The target was sulfurtransferase complex subunit TusC from Thiopseudomonas alkaliphila.

Target sequence: MQKKLLLIAKSAPWSSLNARELLDIALSGGAFELPISLLFMGDGVLQPLAQQQPTVLEQKNLSANLQALPLFEIDAVYVSADCLAKRGQLETERVIAATVVDTQQISQLLANHDQVIVL

Starting minibinder sequence: SELRRNAEKLKRYFEKLEAGKLTRSEAVDVLFTLAQINYDVDSEEIKEAIAALIKRGRKSIKKGTINKDKKVFKLFKRIVGMVEEYVKEVEANN

All structures and effects on binding were computed with a model rather than measured.

The binder bearing R58→F was predicted to engage the target less tightly than the parent sequence, here the starting design. In helix 3, R58 had packed against target L27, F32, F72 and E73 and formed a salt bridge with E73. Phenylalanine could not supply that charge pairing, a plausible reason for the decline, although the variant gave no reliable pose. The edit was discarded.

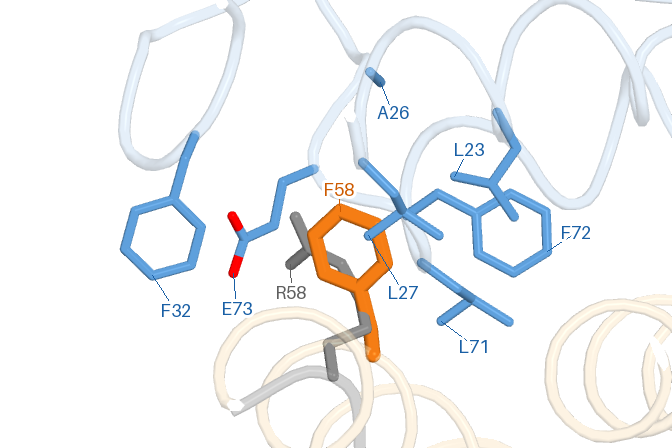
R58→F near target L27, F32, F72 and E73, with the old side chain gray, the new one orange and target residues blue. The close-ups each come from a single predicted structure, whose polar contacts are dashed; some don't hold up in repeat predictions, and the text doesn't count them.

In the model, N38→H appeared neutral for binding. Histidine at this helix 2 position lay against target L71, as asparagine had. A salt bridge appeared between binder D29 and target R20 without evident benefit, and the parent sequence was retained.

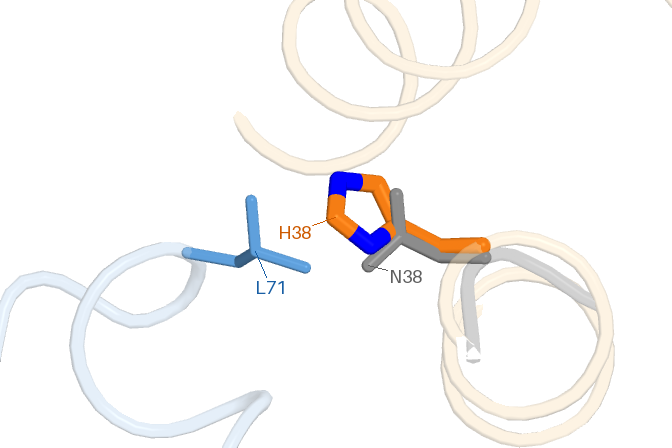
N38→H beside target L71.

The next design carried L31→H/Y39→W, and its predicted affinity fell far below that of the parent sequence. In helix 2, L31 had contacted target F72, while Y39 had rested on target K60, S63, A64 and Q67. Added polarity at 31 or added bulk at 39 could have disturbed these contacts, but no dependable pose emerged, and both edits were dropped.

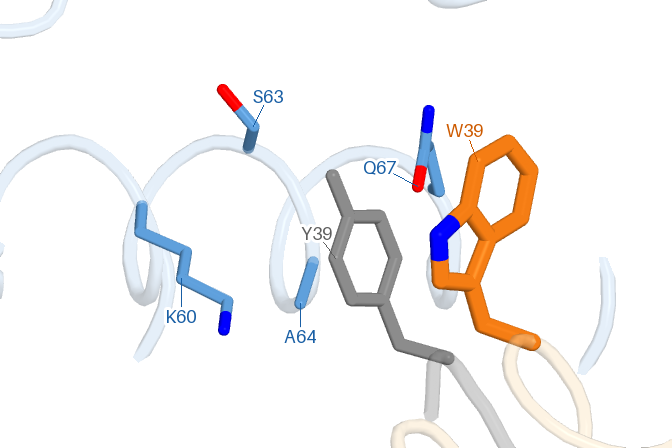
Y39→W with target K60, S63, A64 and Q67.

Predicted affinity for the L31→I/D40→E variant went down sharply. Both helix 2 edits were chemically conservative, but isoleucine moved the branch point of the side chain facing target F72, and glutamate lengthened the acid that had paired with target K60. Either contact may have required a precise fit. The binder could not be placed with confidence, and neither edit was kept.

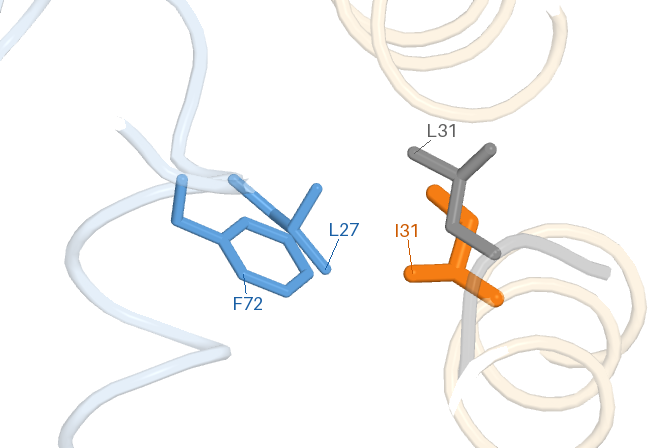
L31→I near target L27 and F72.

For Y39→F/K62→L, the computed verdict was weaker binding. Binder F39 contacted target Q67 and A68, leaving K60, S63 and A64. In helix 3, L62 gave up the lysine's salt bridge with target E33 and only grazed L27, G29, G30 and F32. New contacts elsewhere, binder D29 with target R20 and binder L31 with target L27, apparently did not compensate, and the pair was rejected.

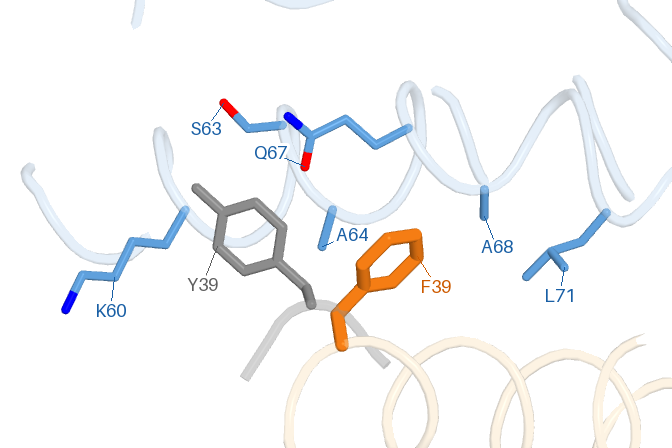
Y39→F among target K60, S63, A64, Q67, A68 and L71.

The binder bearing L31→P was expected to hold the target less tightly than the parent sequence. Proline lacks a backbone amide hydrogen and leucine's reach, so it may have distorted helix 2 while removing the contact with target F72. The pose was too uncertain to confirm this, and L31 was retained.

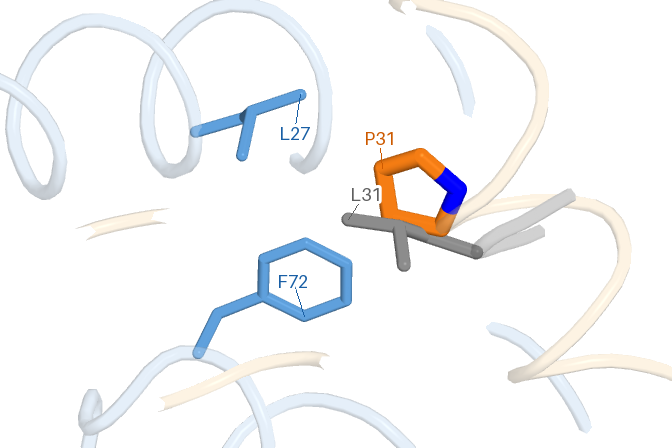
L31→P near target L27 and F72.

According to the model, R24→Q/L75→R boosted binding. Position 24 in helix 2 exchanged a marginal contact with target L27 for one with target F32, and position 75 in helix 4 made no persistent contact in either form. Elsewhere, binder V28 and L31 gained packing on target A31 and binder R58 reached target E33, while binder I54 left target F72. The benefit may therefore have been indirect, and it could not be assigned to either edit. This design became the parent sequence.

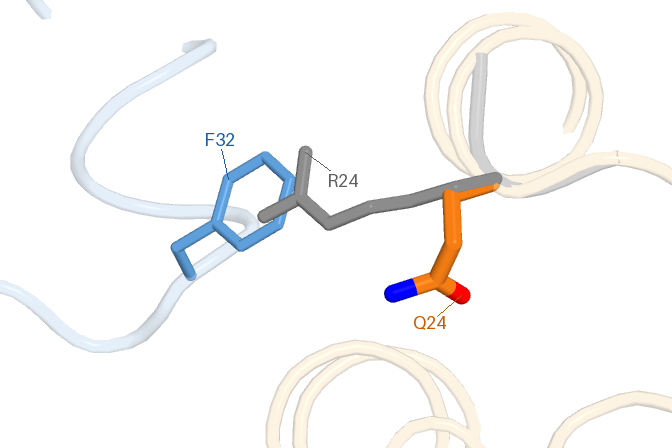
R24→Q near target F32, with the old binder superimposed on the new pose.

With I54→F in the binder, predicted affinity decreased greatly. In helix 3, I54 had packed on target L71; phenylalanine reached both L71 and F72, while binder Y39 lost target S63. The contacts did not readily explain so large a decline, though the ring may have been too bulky for the site. Isoleucine was kept.

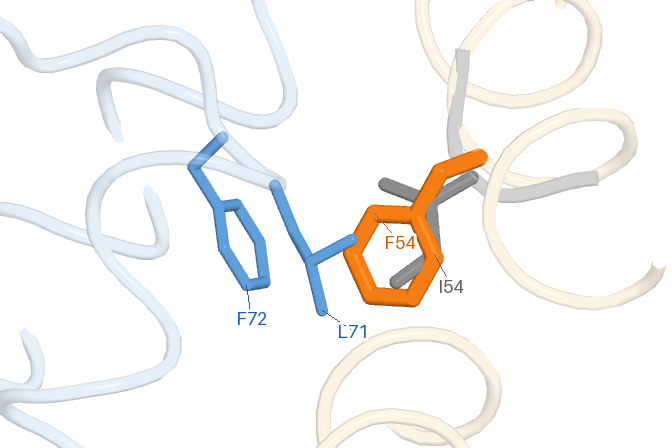
I54→F against target L71 and F72.

Predicted affinity for the Q24→Y/V28→I variant went down. Binder Y24 hydrogen-bonded to the backbone of target G29 and packed on target F32, while I28, also in helix 2, traded target A31 for L27. Despite some gains elsewhere, binder L31 lost target A31, binder F32 lost target S28, and binder N38 lost target L71. The larger side chains may have unseated the helix, and neither was carried forward.

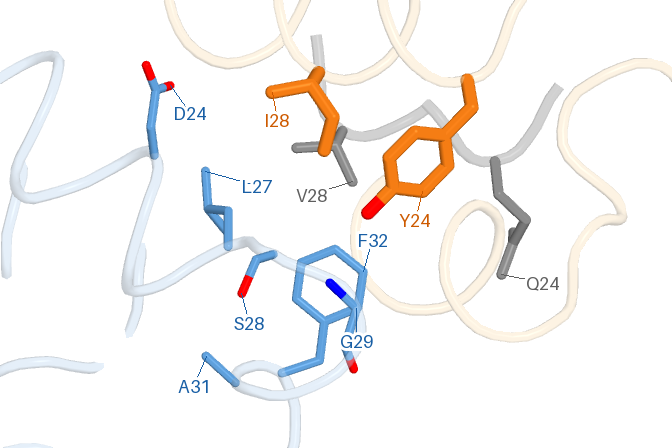
Q24→Y/V28→I with target D24, L27, S28, G29, A31 and F32.

For Y39→F alone, computed binding held about steady. The ring still lay on target K60, A64 and Q67, losing only S63, so the hydroxyl seemed dispensable. This cast suspicion on K62→L in the earlier pairing, although the parent sequence had since changed. Tyrosine was retained.

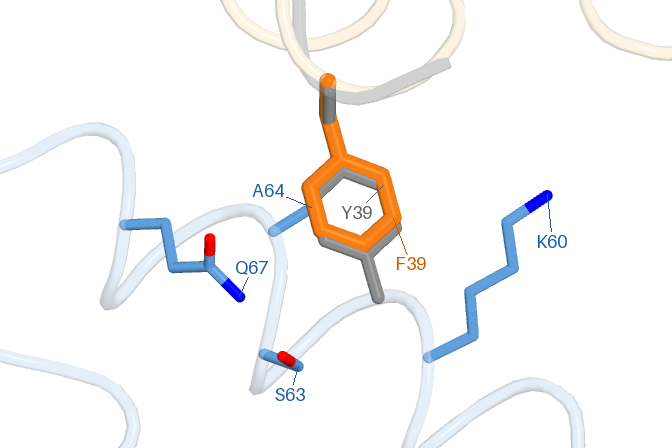
Y39→F with target K60, S63, A64 and Q67.

The binder bearing L31→K/K62→A was predicted to engage the target far less tightly than the parent sequence. One edit put a charge where leucine had met nonpolar target A31 and F72, and the other removed the salt-bridge partner of target E33. Either could have been costly. No trustworthy pose was obtained, and the design was set aside.

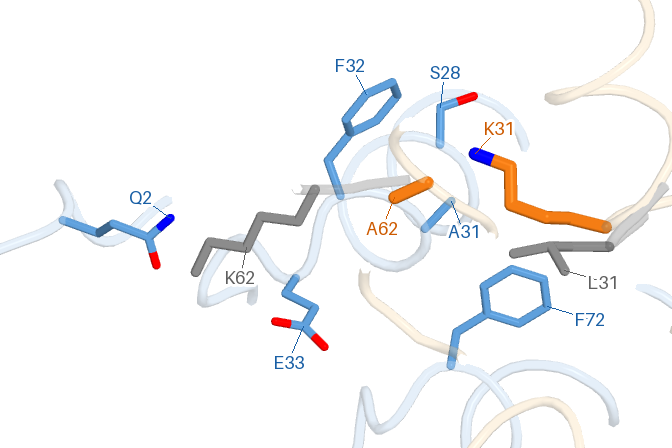
L31→K/K62→A near target A31, F32, E33 and F72, with the variant superimposed on the earlier design's pose.

In the model, E2→R/K59→L severely compromised binding. In helix 1, R2 hydrogen-bonded to target N61 in place of the glutamate's salt bridge with target K60, and in helix 3, L59 lost a faint contact with target E33. Binder V28 and L31 also left target A31 as other contacts rearranged. Both edits made the charge less complementary to the nearby target residue, which may have contributed, and both were discarded.

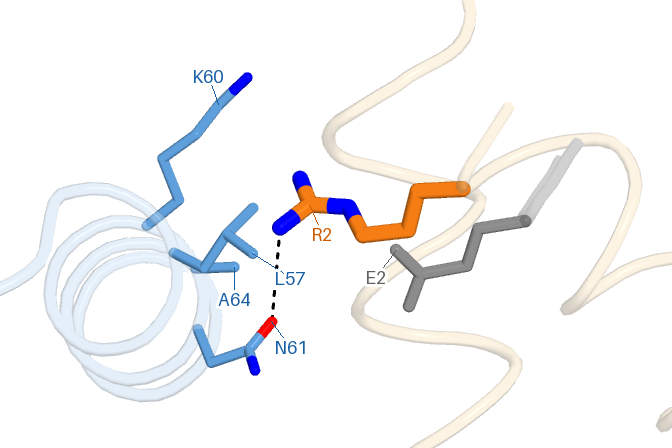
E2→R near target L57, K60, N61 and A64.

Another design carried N38→H/L53→T, and its predicted affinity increased relative to the parent sequence. Binder H38 preserved the packing on target L71, and position 53 in helix 3 had no lasting target contact before or after, so the contacts left the gain unexplained. Because N38→H had been neutral in the starting design, L53→T or the combination may have mattered, but L53→T was never tested alone. Both edits entered the parent sequence.

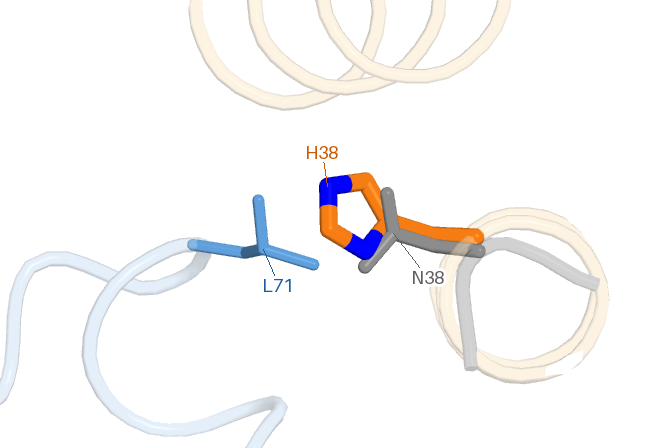
N38→H next to target L71.

Predicted affinity for the V28→P/L31→F variant went down steeply. Both positions lost target A31 and contacted L27 instead; P28 also left target F32, while F31 kept target F72. Despite new contacts with target R20, binder F32 lost target S28 and F72, and binder R58 lost its hydrogen bond to the target G30 backbone. A proline and a larger ring on the same face of helix 2 may have disrupted its fit, and the pair was dropped.

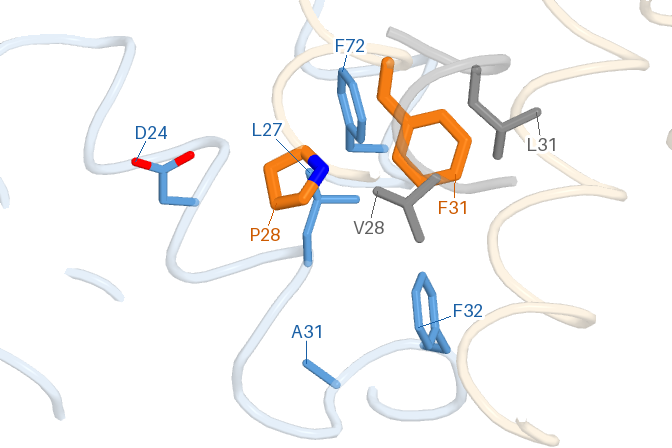
V28→P/L31→F with target D24, L27, A31, F32 and F72.

For A52→K, the computed verdict was essentially unchanged binding. Neither side chain at this helix 3 position made a stable contact with the target, consistent with an added charge that had no partner there. The edit was not adopted.

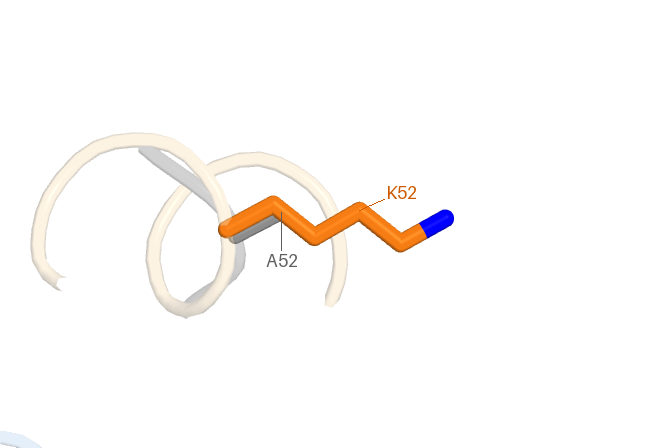
A52→K, with no target residue close enough to be drawn.

The binder bearing F32→I/A51→G was expected to bind much less tightly than the parent sequence. In helix 2, binder F32 had spanned target L27, S28 and F72, whereas isoleucine reached only L27, although binder V28 picked up S28. Glycine removed a slight contact with target L71 and may have loosened helix 3. The shorter reach at 32 and the flexibility at 51 could not be separated as causes, and neither edit was kept.

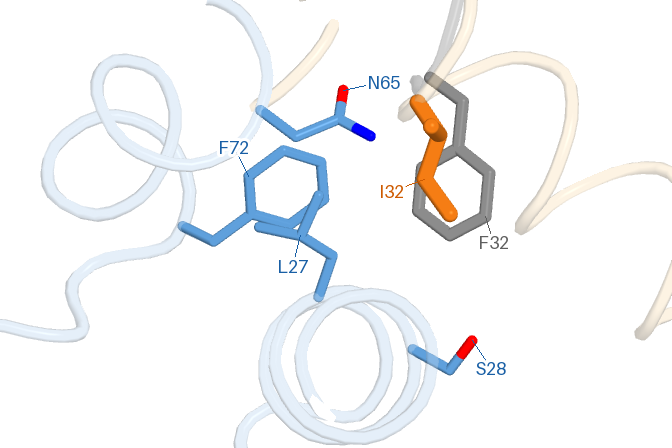
F32→I with target L27, S28, N65 and F72.

According to the model, R58→S/I61→S greatly weakened binding. Binder R58 had hydrogen-bonded to the backbone of target G30 and F72, packed on A31, E33, F72 and E73, and paired with the charge of E73; serine merely brushed L27 and F72. Also in helix 3, S61 replaced packing on target F32 with a hydrogen bond to the L27 backbone. The pose shifted, and binder V28 left target A31 and F32. The small serines probably could not hold the original arrangement, and the design was rejected.

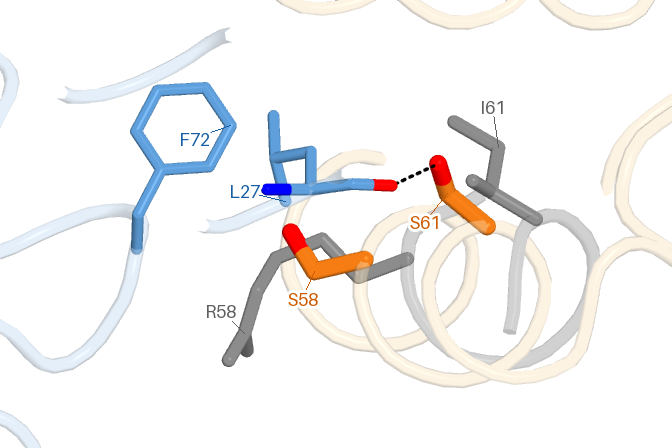
R58→S/I61→S near target L27 and F72, with the old binder superimposed on the new pose.

With I61→V/K62→G in the binder, predicted affinity decreased markedly. Binder V61 still packed on target F32, but G62 lost the salt bridge and packing with target E33, and binder V28 lost target A31. Losing the lysine was a plausible cause, as in the other designs that replaced it, although it was never changed alone. The parent sequence stood.

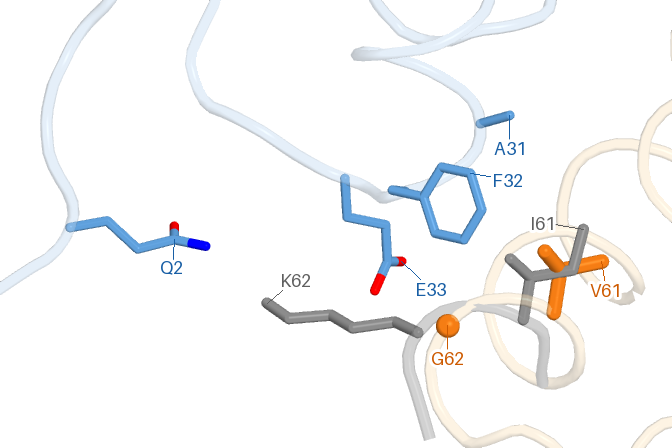
I61→V/K62→G near target Q2, A31, F32 and E33.

Predicted affinity for the F32→K variant went up. Binder K32 gave up target F72 but kept the packing on L27 and S28, and added a salt bridge with D24 and a hydrogen bond to S28. Binder V28 also gained target S28. Lysine apparently suited this partly polar site because its methylene chain could cover the leucine while its amine reached polar partners, which isoleucine could not do. The edit was carried forward.

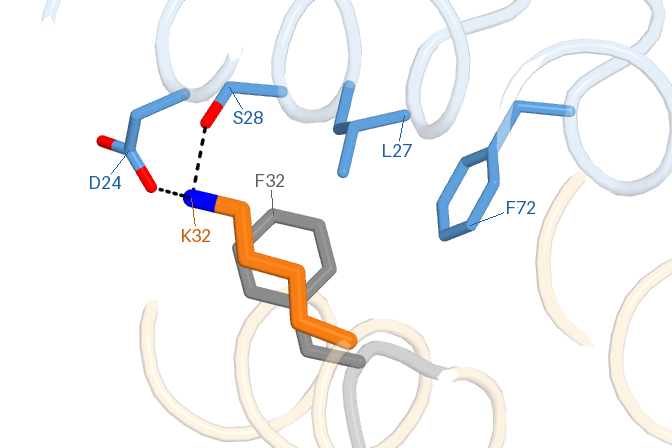
F32→K with target D24, L27, S28 and F72.

This design, carrying R24→Q/F32→K/N38→H/L53→T/L75→R, was the best overall. It had a confidently modelled interface and was predicted to bind far better than the starting design.

Final sequence: SELRRNAEKLKRYFEKLEAGKLTQSEAVDVLKTLAQIHYDVDSEEIKEAIAATIKRGRKSIKKGTINKDKKVFKRFKRIVGMVEEYVKEVEANN

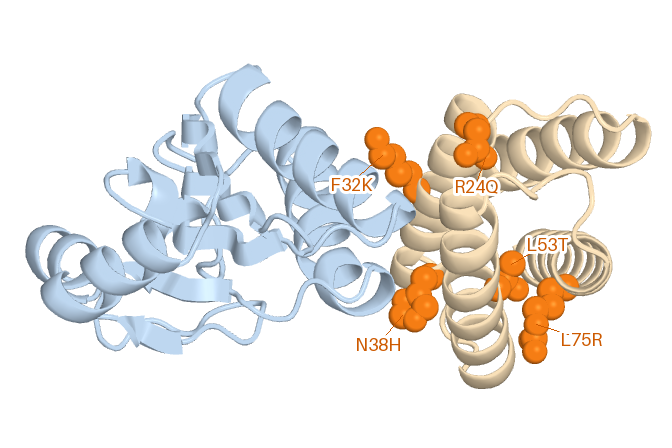
The final complex, with the target pale blue, the binder pale orange and side chains that differ from the start as orange spheres.

The predictions favored an interface carried by binder helices 2 and 3, with aliphatic side chains on the target's nonpolar surface: V28, L31 and I61 around target A31 and F32, L31 also on target F72, and I54 on target L71. Around this patch, they favored long basic side chains facing target acids, with binder K32 at D24, R58 at E73 and K62 at E33. Binder R58 also bonded to the target backbone, and only at position 32 was a gain traced to a single edit.

Further along helix 2, tyrosine or phenylalanine at 39 suited the target surface formed by K60, A64 and Q67, and histidine or asparagine at 38 sat on target L71. Binder D40 paired with target K60, and binder Q36 hydrogen-bonded to target N65, although Q36 was never varied.

The predictions disfavored an aromatic ring at binder position 54 or 58 and proline at 31. Every design that replaced L31, V28, R58 or K62, or introduced glycine into helix 3, also fared worse, though most of that evidence came from paired edits. Added contacts alone did not ensure better predicted binding, and designs that pulled helix 2 away from target A31 consistently lost ground.